User: The target is uL6, a protein of the large ribosomal subunit. Where does this 64-residue minibinder sit on it?

Target: MSRIGKRPVPVPAGVTVTVAGSAVTVKGPKGELQRTLPADIGVAVEGSEVVVTRPSDEARHRALHGLSRTLVANMVEGVSKGFQRALEIQGVGYKAEVQGGGLRLALGFSHPVQYPAPAGIKFTVDNNVLVKIEGCDKELVGQVAAELRSLRPPEPYKGKGIRYQGEQVRRKAGKTGAK

Starting binder: DDEDLYEFYYRLFEFFRRRFREGKKINEERLDMFIDMMKDSDSPYIQKLRREFKELKRLYKERQ

In silico complex, binder last:
Amino acid sequence: MSRIGKRPVPVPAGVTVTVAGSAVTVKGPKGELQRTLPADIGVAVEGSEVVVTRPSDEARHRALHGLSRTLVANMVEGVSKGFQRALEIQGVGYKAEVQGGGLRLALGFSHPVQYPAPAGIKFTVDNNVLVKIEGCDKELVGQVAAELRSLRPPEPYKGKGIRYQGEQVRRKAGKTGAK
Amino acid sequence: DDEDLYEFYYRLFEFFRRRFREGKKINEERLDMFIDMMKDSDSPYIQKLRREFKELKRLYKERQ
């Protein structure tokens, strides 16, 4: 009972989960992921579900258990549905385009820069300003989005920079705000 | 030229350093990729920054 504290992870049709010791491999229509879970955490495929267990109720095991269940769930979702983040580029002269599977970025550095796509990441760009980042690995998609935004975070006066789609950017009044 | 790219790599370094300080996960393959991109630079400033990336990776691995 206490070793199975979290709900099992459902495995949808088209997704295969393979467990070898602490190594978990998840394959689906969008790709394949592999992760090694903490050694203390048990993982088993039971029918169309993945069951994640802990050896005790101590706080460390509860934390690792929850983390591990979330990691497996994200892998299953990633290879089945995929994850996406979108970025908006604002500012005169700022733009992006897909080149060689990565991005060629004009962001006010002295030259355009090539930002390589990690394995498992696909970029698409609409109108040179809407960058879509897709992949099976939720953490990697999020990290790539955050990396790109960090190159030119939105500035508070004109909003120039890279923001998450739908991100509210606080704007400060200009020097002559009466206009 | 390599001096012109220093700001690009520096902003990436600051991103990873902030994540490290905040206890957030860092994708080590991303660190490796940027370290590799800088390997042939003739700029002593970029090479110093490359060494800082490597040290950040080392500290991150120790925390894991």

Advisor: It covers the target's loop and strand from F109 to P118, and the helix and adjoining loop from E139 to P153, mainly using its own first two helices. Every structure here, and every gain, loss or lack of effect, is computed rather than measured.

User: What do E7L and F8M do?

Advisor: Binder E7 lies against target F109 and forms a salt bridge with R152; binder F8 touches target F109, V113 and L151. The pair is predicted to be harmless, and the start remains the baseline. L7 makes no lasting contact, but M8 keeps F109 and L151. Binder D4 takes over the salt bridge, which may compensate.

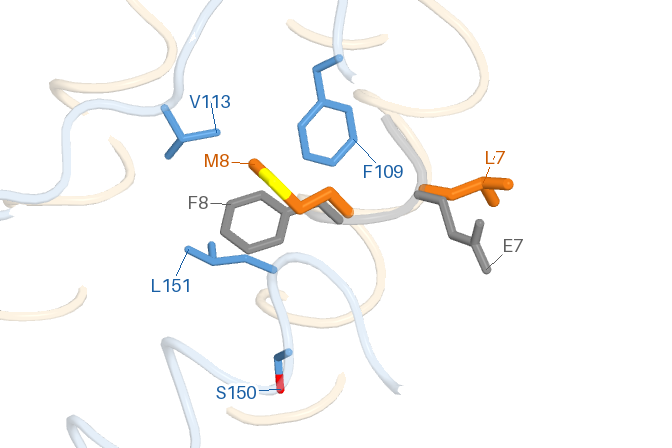
E7L and F8M near target F109, V113 and L151, with the old binder overlaid on the new pose, old side chains gray, new ones orange and target residues blue. Dashes in these pictures mark polar contacts in a single prediction; some don't hold up in repeat predictions, and the text doesn't count them.

User: And F8M with R11W?

Advisor: Binder F8 and R11 both touch target L151, with R11 near the like-charged target R152. This variant is predicted to be very harmful. No reliable binding arrangement emerges. Since M8 is tolerated alongside L7, the bulky tryptophan is the likelier cause.

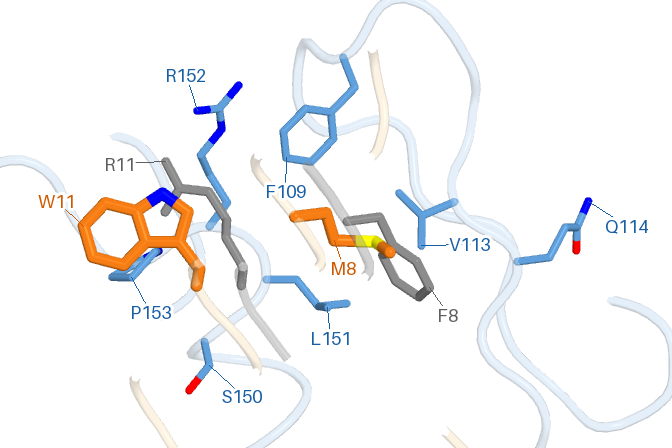
F8M and R11W near target F109, L151 and R152.

User: What about F8V and R30M?

Advisor: Binder F8 covers the hydrophobic patch around target V113. Binder R30 hydrogen-bonds to target Y115, pairs with E147 and touches P118 and L140. The change is predicted to be strongly harmful, leaving the binder's placement uncertain. Methionine cannot replace arginine's polar interactions, and valine may be too short.

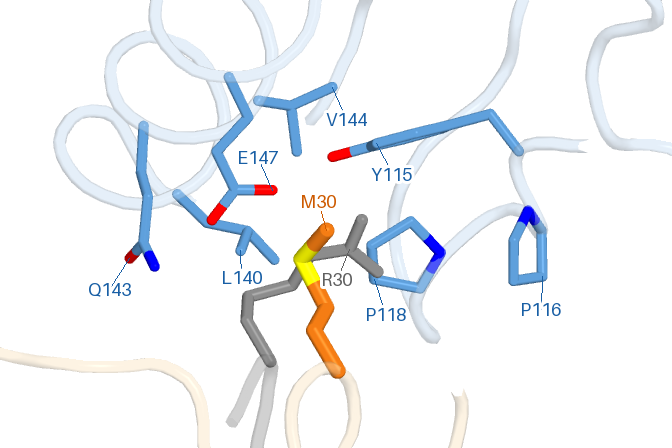
R30M near target Y115, P118 and E147.

User: How do M33F and K61E fare?

Advisor: Binder M33 rests on target P116 and P118, while binder K61, in the third helix, has no stable target contact. Together they are predicted to be very helpful, and this becomes the baseline. F33 rests on P116, and E61 stays unengaged. Aromatic rings suit proline surfaces, but the charge reversal may also contribute.

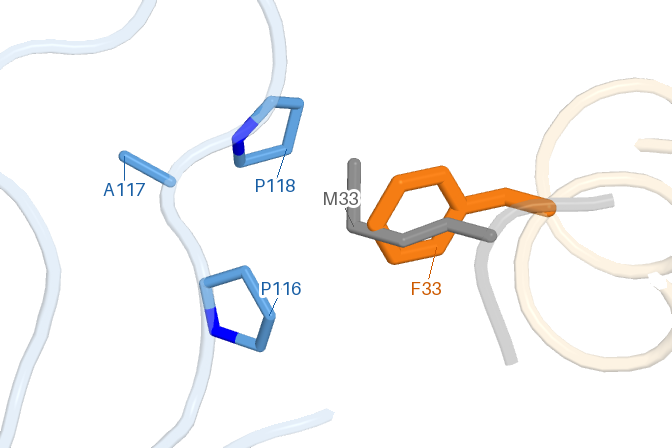
M33F beside target P116, A117 and P118.

User: What happens with F8M and L12P?

Advisor: Binder F8 now touches target V113, Y115 and L151, and binder L12 meets target E147 and L151. The prediction is a very harmful change, with no dependable pose. Proline probably disrupts the first helix, since it lacks a backbone hydrogen-bond donor.

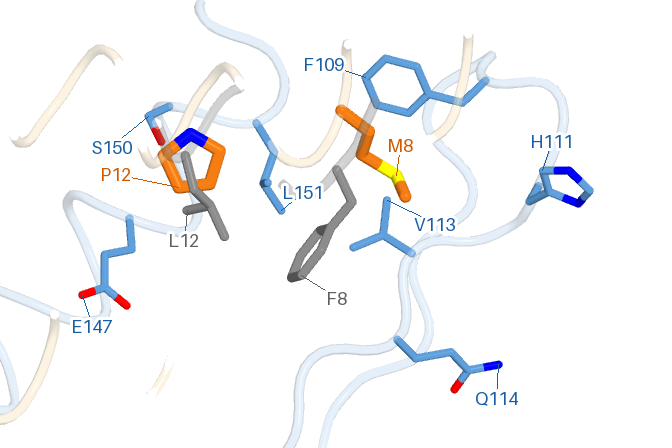
F8M and L12P near target V113, E147 and L151.

User: And F8I with F33L?

Advisor: Binder F8 sits against target V113, Y115 and L151, and binder F33 against target P116. Replacing both is predicted to be severely harmful. The complex is poorly defined, perhaps because branched isoleucine fits badly or leucine covers less of the proline.

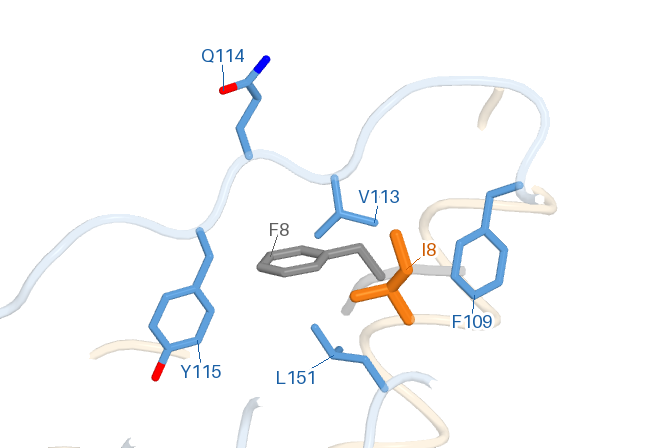
F8I near target V113, Y115 and L151.

User: What about F8L and F15Y?

Advisor: Binder F8 occupies that same patch, while binder F15 lies along target A146, E147 and S150. This pair is predicted to be helpful and joins the baseline. L8 keeps the ring's partners, Y15 retains A146 and S150, and binder E3 gains a hydrogen bond to target H111. Leucine may fit more comfortably, or tyrosine may suit the partly polar surface; their effects are not separated.

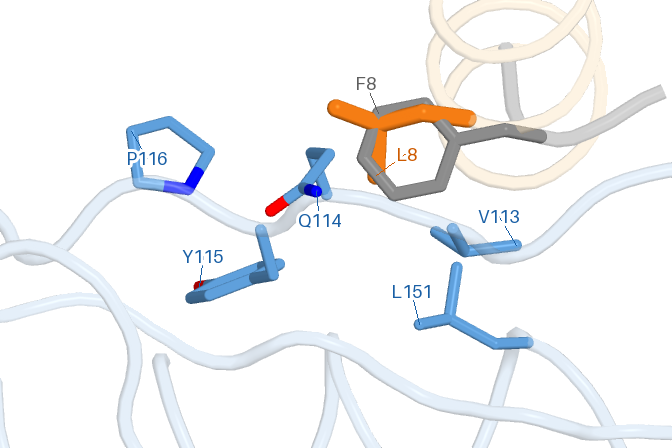
F8L near target V113, Y115 and L151.

User: How do D4Y and F16Y compare?

Advisor: Binder D4 only grazes target H111 and P112, as binder F16 does target Q143 and E147. The substitutions are predicted to be harmless and are not kept. Y4 lies against target H111, P112 and Q114, and Y16 hydrogen-bonds to Q143 and E147. The new bonds may merely repay the cost of displacing water.

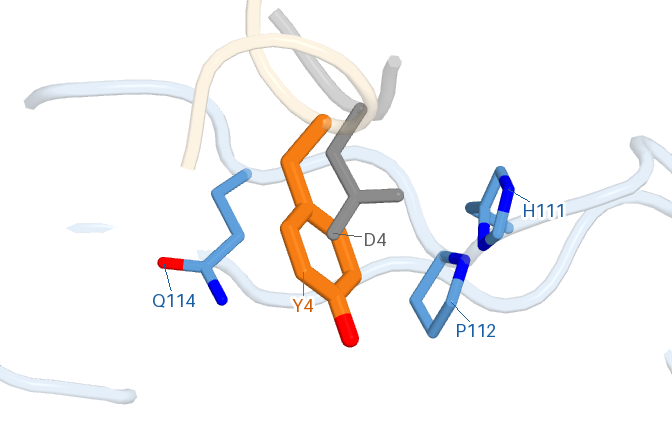
D4Y beside target H111, P112 and Q114.

User: What do E3M and K25H do?

Advisor: Binder E3 touches and hydrogen-bonds to target H111; binder loop residue K25 brushes target E139. The variant is predicted to be very harmful. H25 hydrogen-bonds to E139, but M3 has no lasting partner, so losing H111 may outweigh that gain.

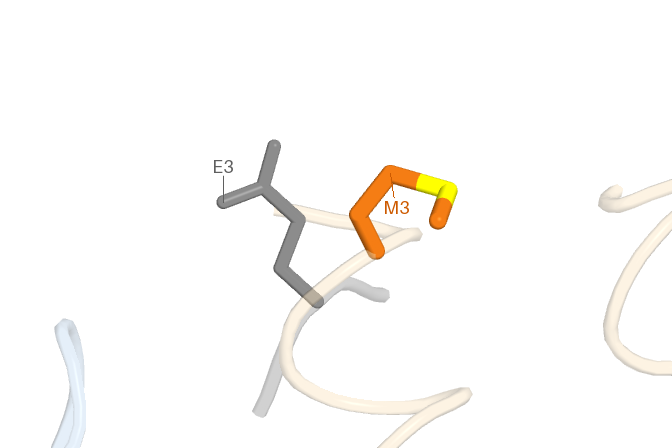
E3M, with the old binder overlaid on the new pose.

User: And L8I with L12N?

Advisor: Both binder leucines touch target L151, with L8 also on target V113 and Y115, and L12 on target E147. A strongly harmful effect is predicted, without a trustworthy pose. Polar asparagine probably weakens the hydrophobic face, and isoleucine's shape may add to the problem.

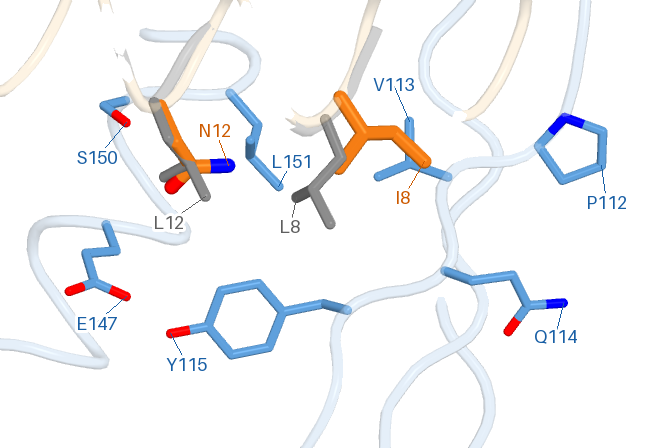
L8I and L12N near target V113, Y115 and L151, with the variant overlaid on the earlier pose.

User: What about Y15N and F33S?

Advisor: Binder Y15 covers target A146 and S150, and binder F33 covers target P116. These substitutions are predicted to be severely harmful. The binder finds no clear position, plausibly because small polar residues remove contact surface from both helices.

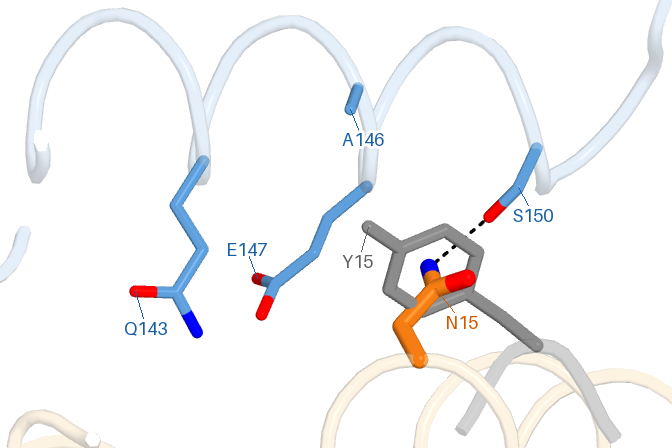
Y15N near target A146, E147 and S150.

User: How do D4S and L12D fare?

Advisor: Binder D4 skims target H111 and P112, while binder L12 contacts target E147 and L151. The pair is predicted to be very harmful, and the pose becomes uncertain. Aspartate would put a negative charge beside E147 while removing hydrophobic contact, making it the likelier cause.

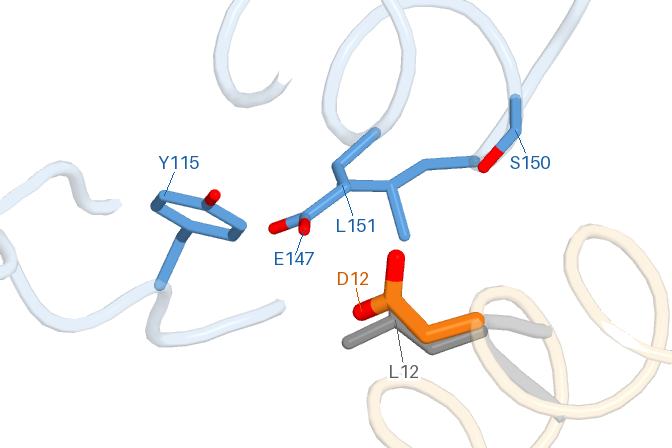
L12D near target E147 and L151, with the variant overlaid on the earlier pose.

User: What happens with E3Q and L8F?

Advisor: Binder E3 hydrogen-bonds to target H111, and binder L8 meets target V113, Y115 and L151. This is predicted to be strongly harmful. Q3 lets go of H111, and F8 keeps V113 and Y115 but loses L151. Either loss could matter, though earlier baselines accommodate phenylalanine here.

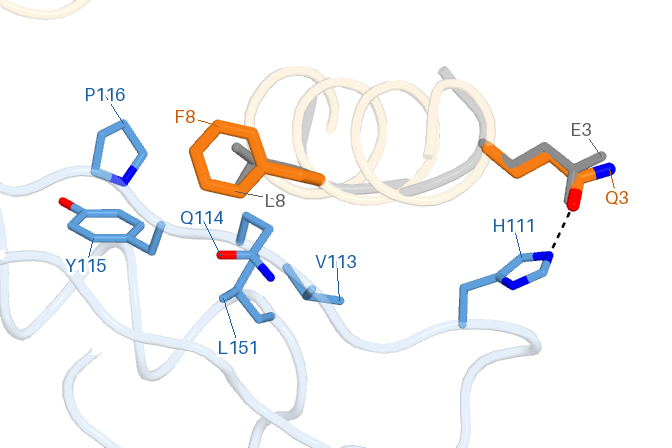
E3Q and L8F near target H111, V113 and Y115.

User: And Y15H with F16N?

Advisor: Binder Y15 rests on target A146 and S150; binder F16 lightly contacts target Q143 and E147. The predicted effect is very harmful, with no convincing arrangement. Smaller polar side chains may cover the target helix poorly or destabilize the binder's own fold.

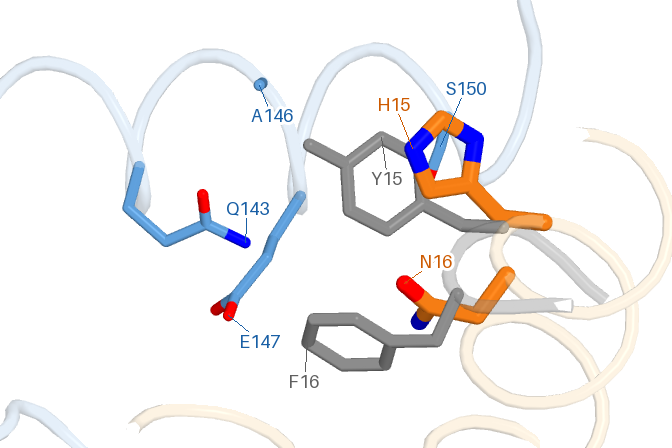
Y15H and F16N near target Q143, A146, E147 and S150.

User: What do D4G and E7I do?

Advisor: Binder D4 grazes target H111 and P112, and binder E7 leans on target F109. The variant is predicted to be helpful and becomes the baseline. I7 reaches target F109, H111 and V113, while G4 makes only glancing contact. Binder R11 gains a hydrogen bond to the backbone of target L151, although binder E3 loses its bond to H111. Isoleucine probably suits this largely nonpolar surface, and glycine may make room.

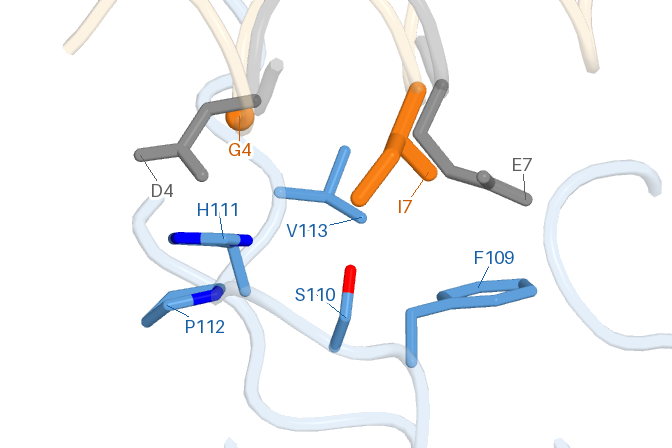
D4G and E7I near target F109, H111 and V113.

User: What about L12S and Y15F?

Advisor: Binder L12 touches target E147 and L151, and binder Y15 touches target S150. Changing both is predicted to be harmful. S12 hydrogen-bonds to target Q143 and E147, while F15 moves to target E139, L140 and Q143. This suggests a shifted pose whose polar bonds do not replace the hydrophobic contact with L151.

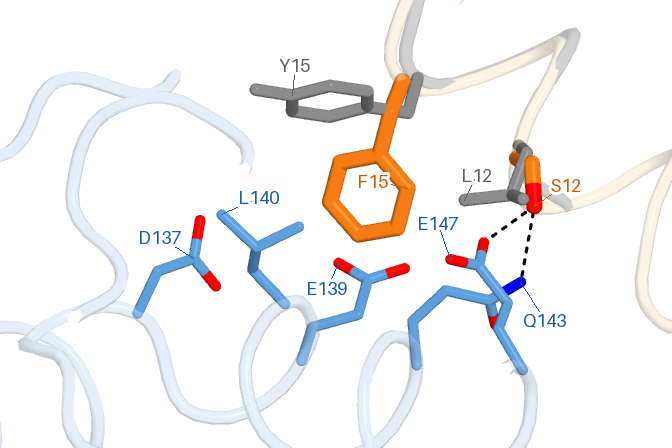
L12S and Y15F near target E139, Q143 and E147, with the old binder overlaid on the new pose.

User: How do R18K and F34Y compare?

Advisor: Binder R18 has no persistent target partner, and binder F34 lies against target E147. The pair is predicted to be harmless, leaving the baseline unchanged. K18 stays unengaged, Y34 adds a hydrogen bond to E147, and binder K25 pairs with target E139. These added contacts do not explain the neutral result.

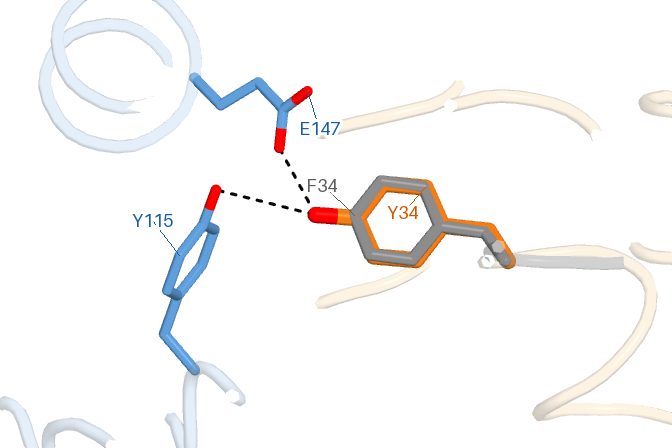
F34Y beside target Y115 and E147.

User: And F34Y with Y45R?

Advisor: Binder F34 contacts target E147, while binder Y45, in the third helix, has no stable target contact. This variant is predicted to be harmless and is not carried forward. Y34 hydrogen-bonds to target Y115 and E147, and R45 finds no partner. The hydroxyl may simply trade bonds to water for bonds to the target.

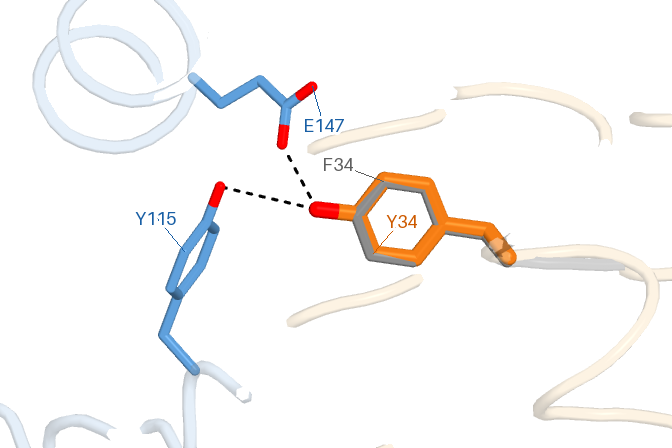
F34Y near target Y115 and E147.

User: Which design comes out best, and what does this target want from a binder?

Advisor: The best carries D4G, E7I, F8L, F15Y, M33F and K61E. It is predicted to be far better than the start, with a confidently modelled interface.

Final binder: DDEGLYILYYRLFEYFRRRFREGKKINEERLDFFIDMMKDSDSPYIQKLRREFKELKRLYEERQ

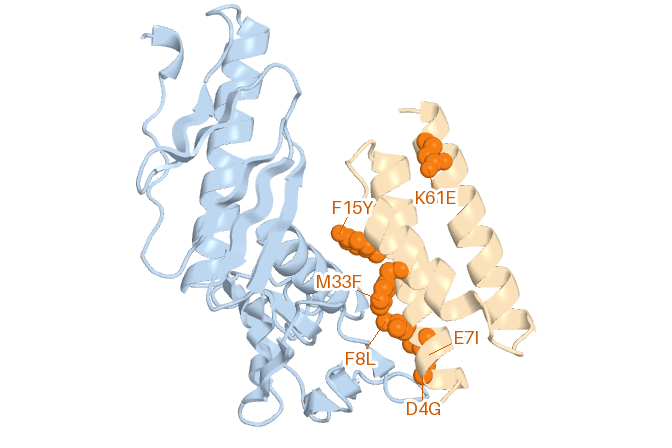
The final complex, with the target pale blue, the binder pale orange and side chains that differ from the start as orange spheres.

The predictions favor a hydrophobic face on the binder's first helix, with I7, L8 and L12 covering target F109, V113, Y115 and L151. Around it, they favor glutamate at binder position 3 by target H111, arginine at 11 by the backbone of target L151, and an aromatic ring at 15 over target S150. On the second helix, they favor binder R30 linking target Y115 and E147, and binder F33 and M37 over the target's P116 region. Binder positions 16 and 34 accept phenylalanine or tyrosine.

Because the substitutions come in pairs, individual preferences remain inferences. The predictions disfavor variants with proline or polar residues at binder position 12, valine or isoleucine at 8, tryptophan at 11, smaller side chains at 15 or 33, or replacements for E3 or R30. They favor preserving well-fitted hydrophobic contact over simply adding hydrogen bonds.